User: The target is a helix-turn-helix domain-containing protein from Enterobacterales. Its site combines hydrophobic helix and strand surfaces with loops, one of them rich in aspartates.

Target sequence: MNEQVIKLPPVLITREKVQQLLGGMSRTTFWRRKKQWAKEGKPFPSPAPGTNPINGGEQYRFSDVMRFFRDHGFIDDTQADI

Starting minibinder, 78 residues: MTIEDLSKEQLEDIIEYLNKAIEKSGELVKKDFRYLRENRKKKDKKAIERYEDRKMFNRGLSKFEKELKEEYEKVLAQ

Computed backbone of the complex, before any changes:
């Protein structure tokens, strides 16, 4: 009932955590996969605004990452509605 | 906003949300295992590969959600 009222702070996820979600994928493999996904027309999301790789590496909005994985069929649409 | 900026009520709400998310991702893992079993019986190679990938992802998601919940619980306990 109150799912839409729960205001999470912007949850950020690092590239390292994304790699863990993908089964421990190496940095080289992840970079290669990002190029492949872009060729497929469903690119991996850009880093979150205000996160600077120089100060702490790439960070992404978790909601963007979840949407990306939903679009690629890793998550059922009905089960991703939180 | 950082995790330390959150009120006690906000922390508790986030932890409850994560509890529900963990339950949901756990159900996805069970579903992926069931569909793998079914598709292995049919010998549907593409479906097997798909649900193996989904299973690995949803297990990792559940682990990430638990780790995130632990971070919020640590702040709440302080």
């Amino acid at each position: 009932m109150n799912e839409q009222v729960i205001k999470l702070p912007p949850v950020l996820i690092t590239r390292e955590k994304v790699q863990q979600l993908l089964g421990g994928m190496s940095r080289t493999t992840f970079w290669r996969r990002k190029k492949q996904w872009a060729k497929e027309g469903k690119p991996f999301p850009s880093p979150a605004p205000g996160t600077n790789p120089i100060n702490g590496g790439e960070q992404y909005r978790f909601s963007d990452v979840m949407r990306f994985f939903r679009d690629h069929g890793f998550i059922d649409d009905t089960q991703a509605d939180i | 906003m950082t995790i330390e900026d959150l009120s006690k009520e906000q922390l508790e709400d986030i932890i409850e949300y994560l509890n529900k998310a963990i339950e949901k991702s756990g159900e996805l893992v069970k579903k992926d295992f069931r569909y793998l079993r079914e598709n292995r019986k049919k010998k549907d190679k593409k479906a097997i590969e798909r649900y193996e990938d989904r299973k690995m992802f949803n297990r990792g998601l559940s682990k990430f959600e638990k780790e995130l919940k632990e971070e919020y619980e640590k702040v709440l306990a302080q």

How do they fit together?

Advisor: The binder's second helix lays Phe57, Leu61 and Phe64 across a patch that includes target Ile13, Leu21, Phe62, Met66, Phe69 and Phe74. Binder Lys31 and Arg54 form salt bridges with target Asp76. All the complexes here are modeled, and every outcome is a prediction drawn from them rather than a measurement.

User: Each step builds on the best design so far, the parent. What do Tyr17Met in the first helix and Arg54Val in the second do?

Advisor: Computed binding is about level, so the parent stays. Met17 keeps the tyrosine's contact with target Ile82 but loses Leu8. Val54 gives up the salt bridge and rests against target Phe74, while binder Arg50 gains contacts with target His72 and Phe74. Gains and losses may cancel.

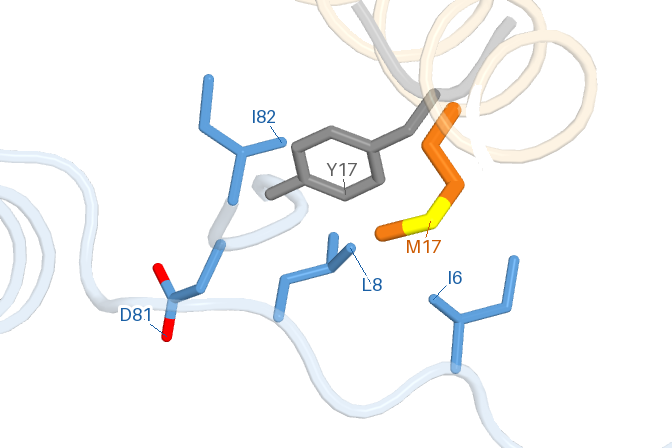
Tyr17Met is shown with target Leu8 and Ile82, with the old side chain gray, the new one orange and target residues blue. The close-ups each come from a single predicted structure, whose polar contacts are dashed; the description keeps to bonds found in a majority of the models.

User: What about Phe57Tyr?

Advisor: It is predicted to diminish binding and is dropped. Phe57 nestles among target Leu21, Phe69, Phe74 and Ile75, whereas the variant cannot be placed reliably. This greasy pocket probably offers a hydroxyl no partner.

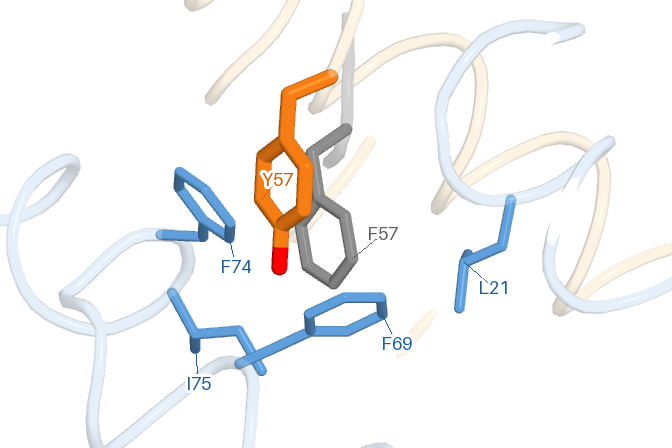
Phe57Tyr is shown with target Leu21, Phe69, Phe74 and Ile75.

User: And Arg54Asn?

Advisor: The calculation disfavors it, so Arg54 remains. Short, neutral asparagine cannot reproduce the salt bridge to target Asp76, and the pose becomes uncertain. Valine also lacks that charge, but its hydrophobic contact or the accompanying Met17 may compensate.

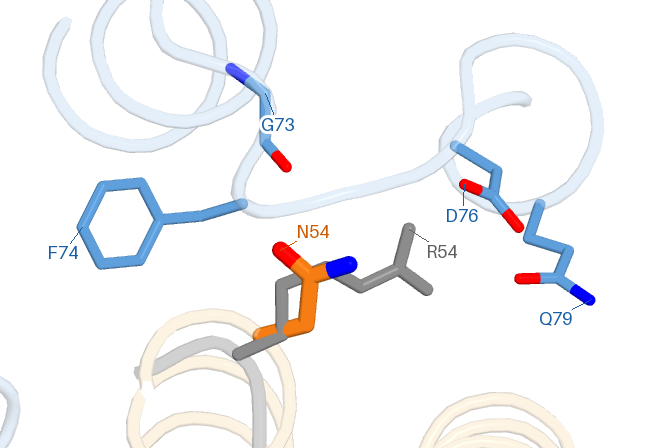
Arg54Asn is laid onto the parent's pose beside target Gly73, Phe74 and Asp76.

User: How does Tyr17Leu fare with Asn58Thr, in the second helix?

Advisor: The pair is a predicted loss and is discarded. In the parent, Tyr17 lies against target Leu8 and Ile82, and Asn58 grazes target Phe74 and Ile75. The variant has no dependable pose, and neither substitution can be blamed alone.

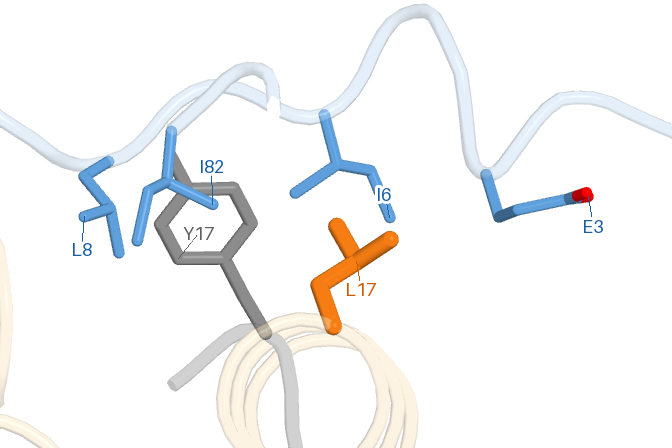
Tyr17Leu appears with target Ile6, Leu8 and Ile82.

User: What follows from Leu28Pro, in the first helix, with Phe64Leu?

Advisor: Predicted binding hardly changes, and the parent stands. Pro28 loses the leucine's contact with target Gln79. The binder shifts, with Leu64 still covering target Ile13, Lys17 and Phe62, and both Leu64 and Leu61 now reaching target Leu21. That may offset any cost of proline in a helix.

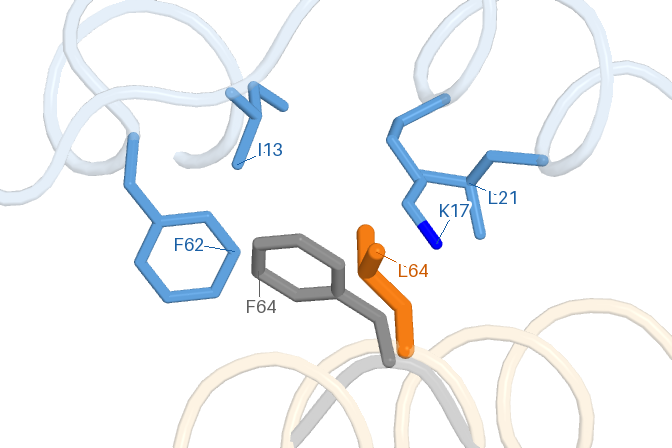
Phe64Leu is shown with target Ile13, Lys17, Leu21 and Phe62.

User: And Phe64Tyr?

Advisor: It is predicted to boost binding, and this variant becomes the parent. The ring keeps its contacts with target Ile13, Lys17 and Phe62, and the residue gains a hydrogen bond to the backbone of target Leu12. Here, unlike at position 57, the hydroxyl apparently finds a partner. Elsewhere, binder Leu28 reaches target Ile75 and Asp76, and Arg54 bonds to the backbone of target Gly73.

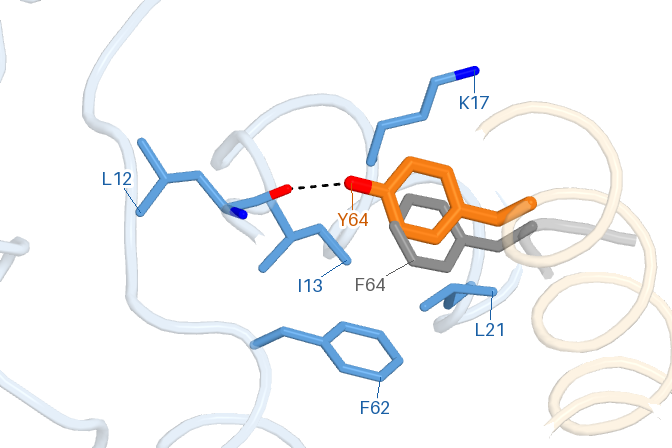
Phe64Tyr is shown with target Leu12, Ile13, Lys17 and Phe62.

User: What does Glu27Arg do in the first helix?

Advisor: Computed binding goes down, so Glu27 stays. Neither side chain touches the target consistently, and the contacts do not explain the loss.

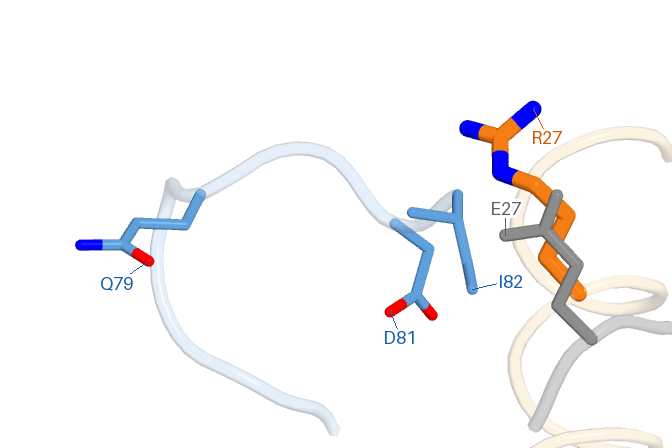
Glu27Arg appears with target Gln79, Asp81 and Ile82.

User: How about Phe57Lys?

Advisor: It is predicted to destabilize the complex severely and is rejected. The parent's ring sits against target Leu21, Phe69 and Phe74, while the variant has no clear placement. Lysine would remove that aromatic surface and bury a charge among nonpolar groups, which is probably very costly.

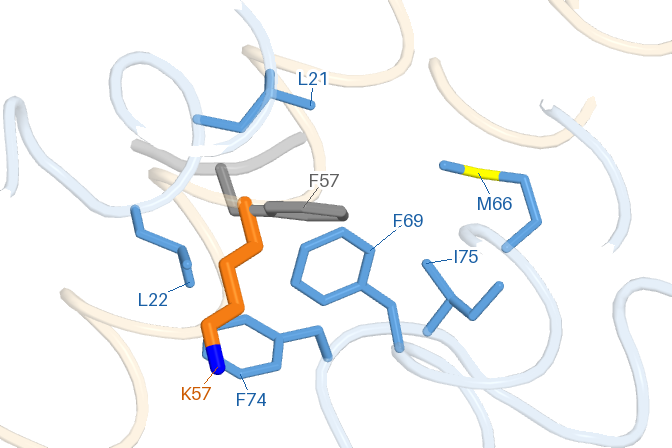
Phe57Lys is laid onto the parent's pose among target Leu21, Phe69, Phe74 and Ile75.

User: And the neighbors Met56Leu and Phe57Leu together?

Advisor: They bring a large predicted loss, leaving the parent unchanged. Met56 normally lies over target Gly23, beside the pocket that Phe57 fills, and the variant's pose is unreliable. Leucine is hydrophobic, so the pocket may also need the ring's size and shape, although Met56Leu could share the blame.

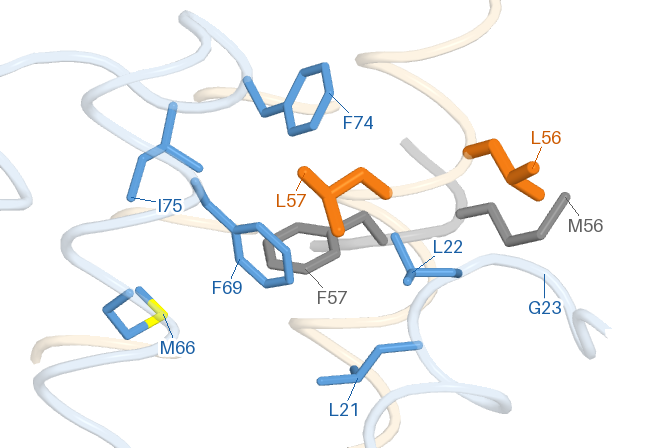
Met56Leu and Phe57Leu are shown with target Leu21, Gly23, Phe69 and Phe74.

User: What happens with Glu65Phe, in the second helix?

Advisor: The calculation is essentially indifferent, so Glu65 is retained. Either side chain leans on target Phe62, and a new contact between binder Leu68 and target Pro10 brings no evident benefit.

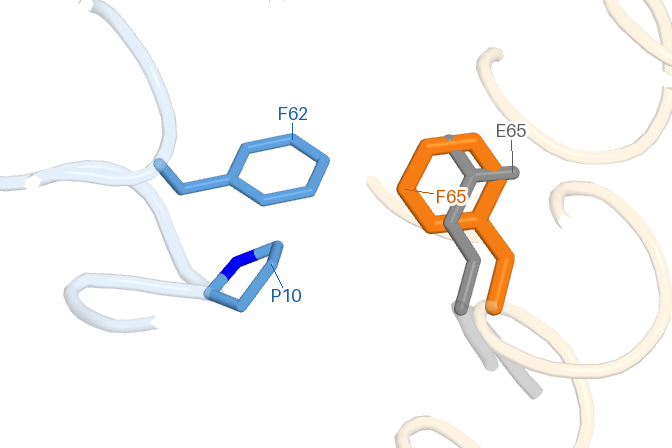
Glu65Phe appears with target Pro10 and Phe62.

User: What about Lys31Tyr with Leu61Tyr, one in each helix?

Advisor: Computed binding goes down sharply, and both are dropped. In the parent, Lys31 pairs with target Asp76, and Leu61 fits among target Leu21, Phe62 and Met66. No trustworthy pose emerges for the variant. Losing the charge, crowding the hydrophobic patch, or both could be responsible.

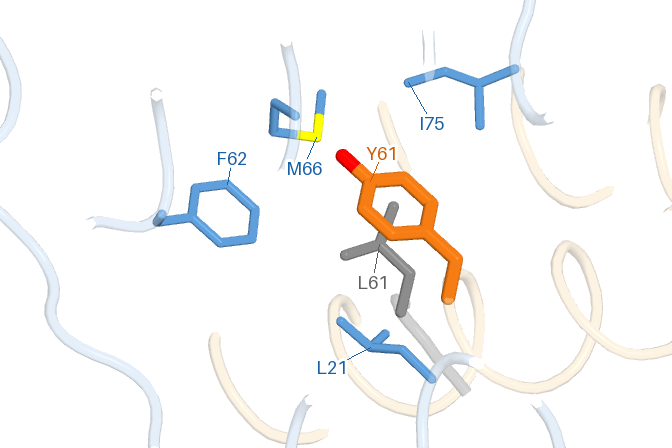
Leu61Tyr is shown with target Leu21, Phe62, Met66 and Ile75.

User: And Glu27Trp with Leu28Asn?

Advisor: This step is favored by the calculation, and both substitutions enter the parent. The contacts offer no clear reason. Trp27, like the glutamate, has no steady partner, and Asn28 only brushes target Ile75, where leucine meets Ile75, Asp76 and Gln79. Removing a negative charge near an acidic loop might seem helpful, but Glu27Arg does that too and is disfavored.

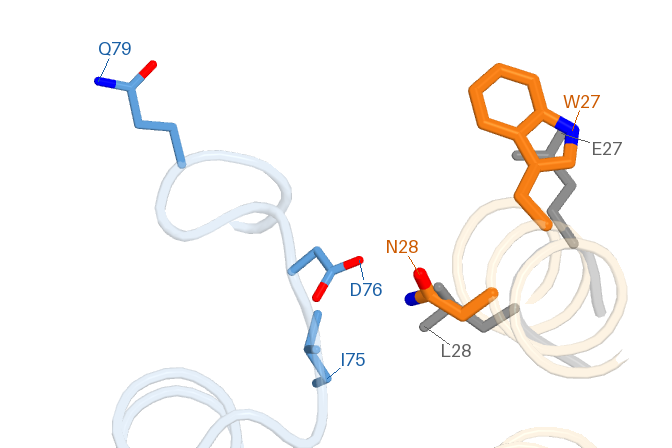
Glu27Trp and Leu28Asn appear with target Ile75, Asp76 and Gln79.

User: How does Tyr17Glu fare?

Advisor: Predicted binding stays about the same, so Tyr17 remains. In this parent the tyrosine touches target Phe62, while glutamate makes no lasting contact. Binder Lys31 gains target Asp81, and binder Gln10 loses target Pro9. The ring seems dispensable in this setting.

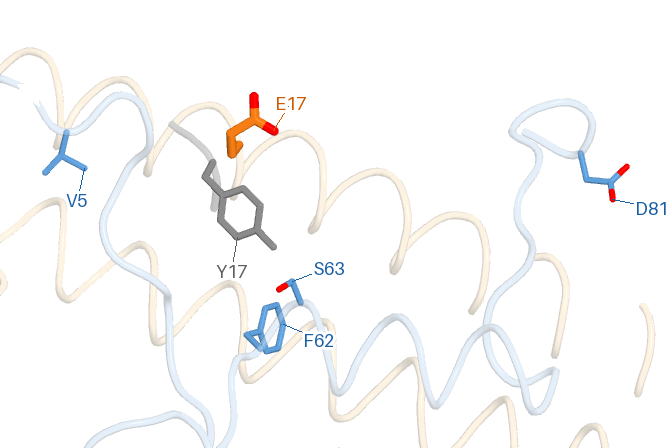
Tyr17Glu is shown with target Phe62, Ser63 and Asp81.

User: What about Trp27Arg together with Gly60Asn, in the second helix?

Advisor: The pair is predicted to stabilize the complex and is carried forward. Gly60 only skims target Leu21, whereas Asn60 rests against it and hydrogen bonds to its backbone. Binder Met56 also reaches target Leu22. Position 27 has no steady contact before or after, so Asn60 is the likelier contributor, though this step does not isolate it.

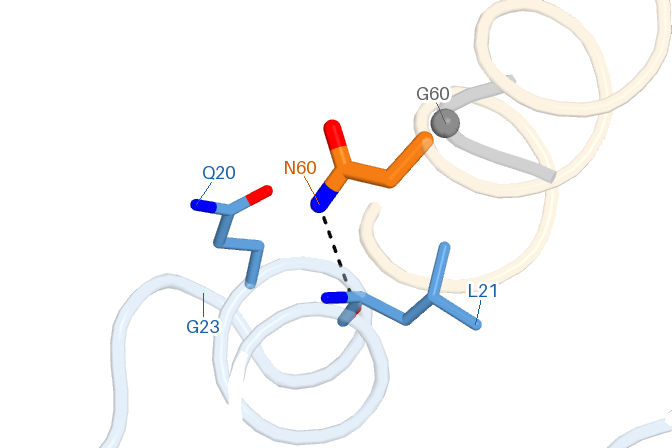
Gly60Asn is shown with target Gln20, Leu21 and Gly23.

User: And Gln10Trp with Ile14Lys, early in the first helix?

Advisor: Computed binding holds roughly steady, and neither is kept. Both original residues touch target Pro9. Trp10 spreads over target Leu8, Pro9 and Val11 and bonds to the Pro9 backbone, while Lys14 meets target Val11 instead. Either extra contact here adds little, or the substitutions offset each other.

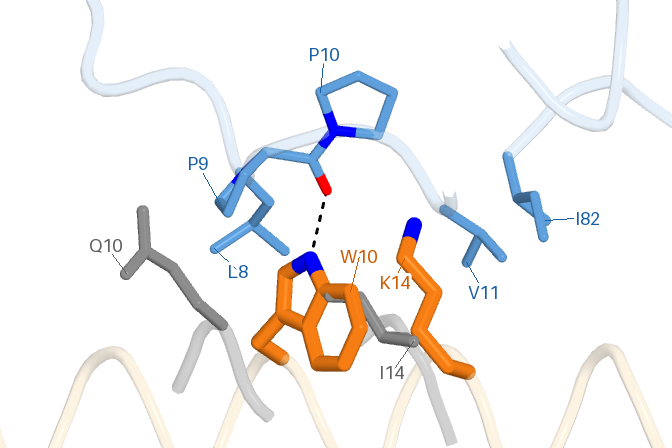
Gln10Trp and Ile14Lys appear with target Leu8, Pro9 and Val11.

User: What does Leu68Arg do in the second helix?

Advisor: It gives a predicted gain and joins the parent. Leu68 makes only glancing contact with target Val11, whereas Arg68 hydrogen bonds to the backbone of target Leu12. A long side chain tipped with hydrogen bond donors plausibly suits this strand's accessible backbone.

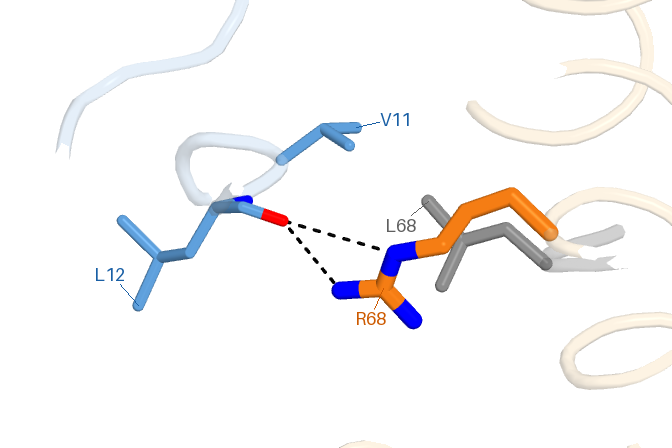
Leu68Arg is shown with target Val11 and Leu12.

User: Which design comes out best overall?

Advisor: The one carrying Glu27Arg, Leu28Asn, Gly60Asn, Phe64Tyr and Leu68Arg. It is predicted to bind far better than the start, and its interface is modeled with confidence. In this model, Arg27 forms a salt bridge with target Asp77, although Glu27Arg alone is disfavored in an earlier parent.

Final sequence: MTIEDLSKEQLEDIIEYLNKAIEKSGRNVKKDFRYLRENRKKKDKKAIERYEDRKMFNRNLSKYEKERKEEYEKVLAQ

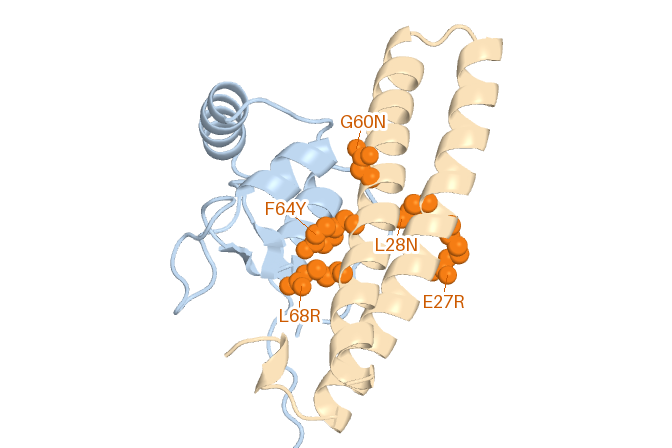
The whole final complex shows the target in pale blue and the binder in pale orange, with side chains that differ from the start as orange spheres.

User: So what does this target want from a binder?

Advisor: The predictions favor a hydrophobic core on the second helix, with Phe57 against target Leu21, Phe69, Phe74 and Ile75, and Leu61 against target Leu21, Phe62 and Met66. Around it, they favor side chains that hydrogen bond to the target's backbone: Tyr64 and Arg68 at target Leu12, and probably Asn60 at target Gln20 and Leu21. Positive Lys31 and Arg54 complement target Asp76, though valine at 54 is tolerated alongside Met17.

The predictions argue against polar or charged groups at binder position 57 and asparagine at 54. They also disfavor the pairs Met56Leu with Phe57Leu, Lys31Tyr with Leu61Tyr, and Tyr17Leu with Asn58Thr. Variants with added aromatic bulk at 10 or 65 bring no computed advantage, so the favored approach is to preserve the nonpolar core and add hydrogen bonds at its rim.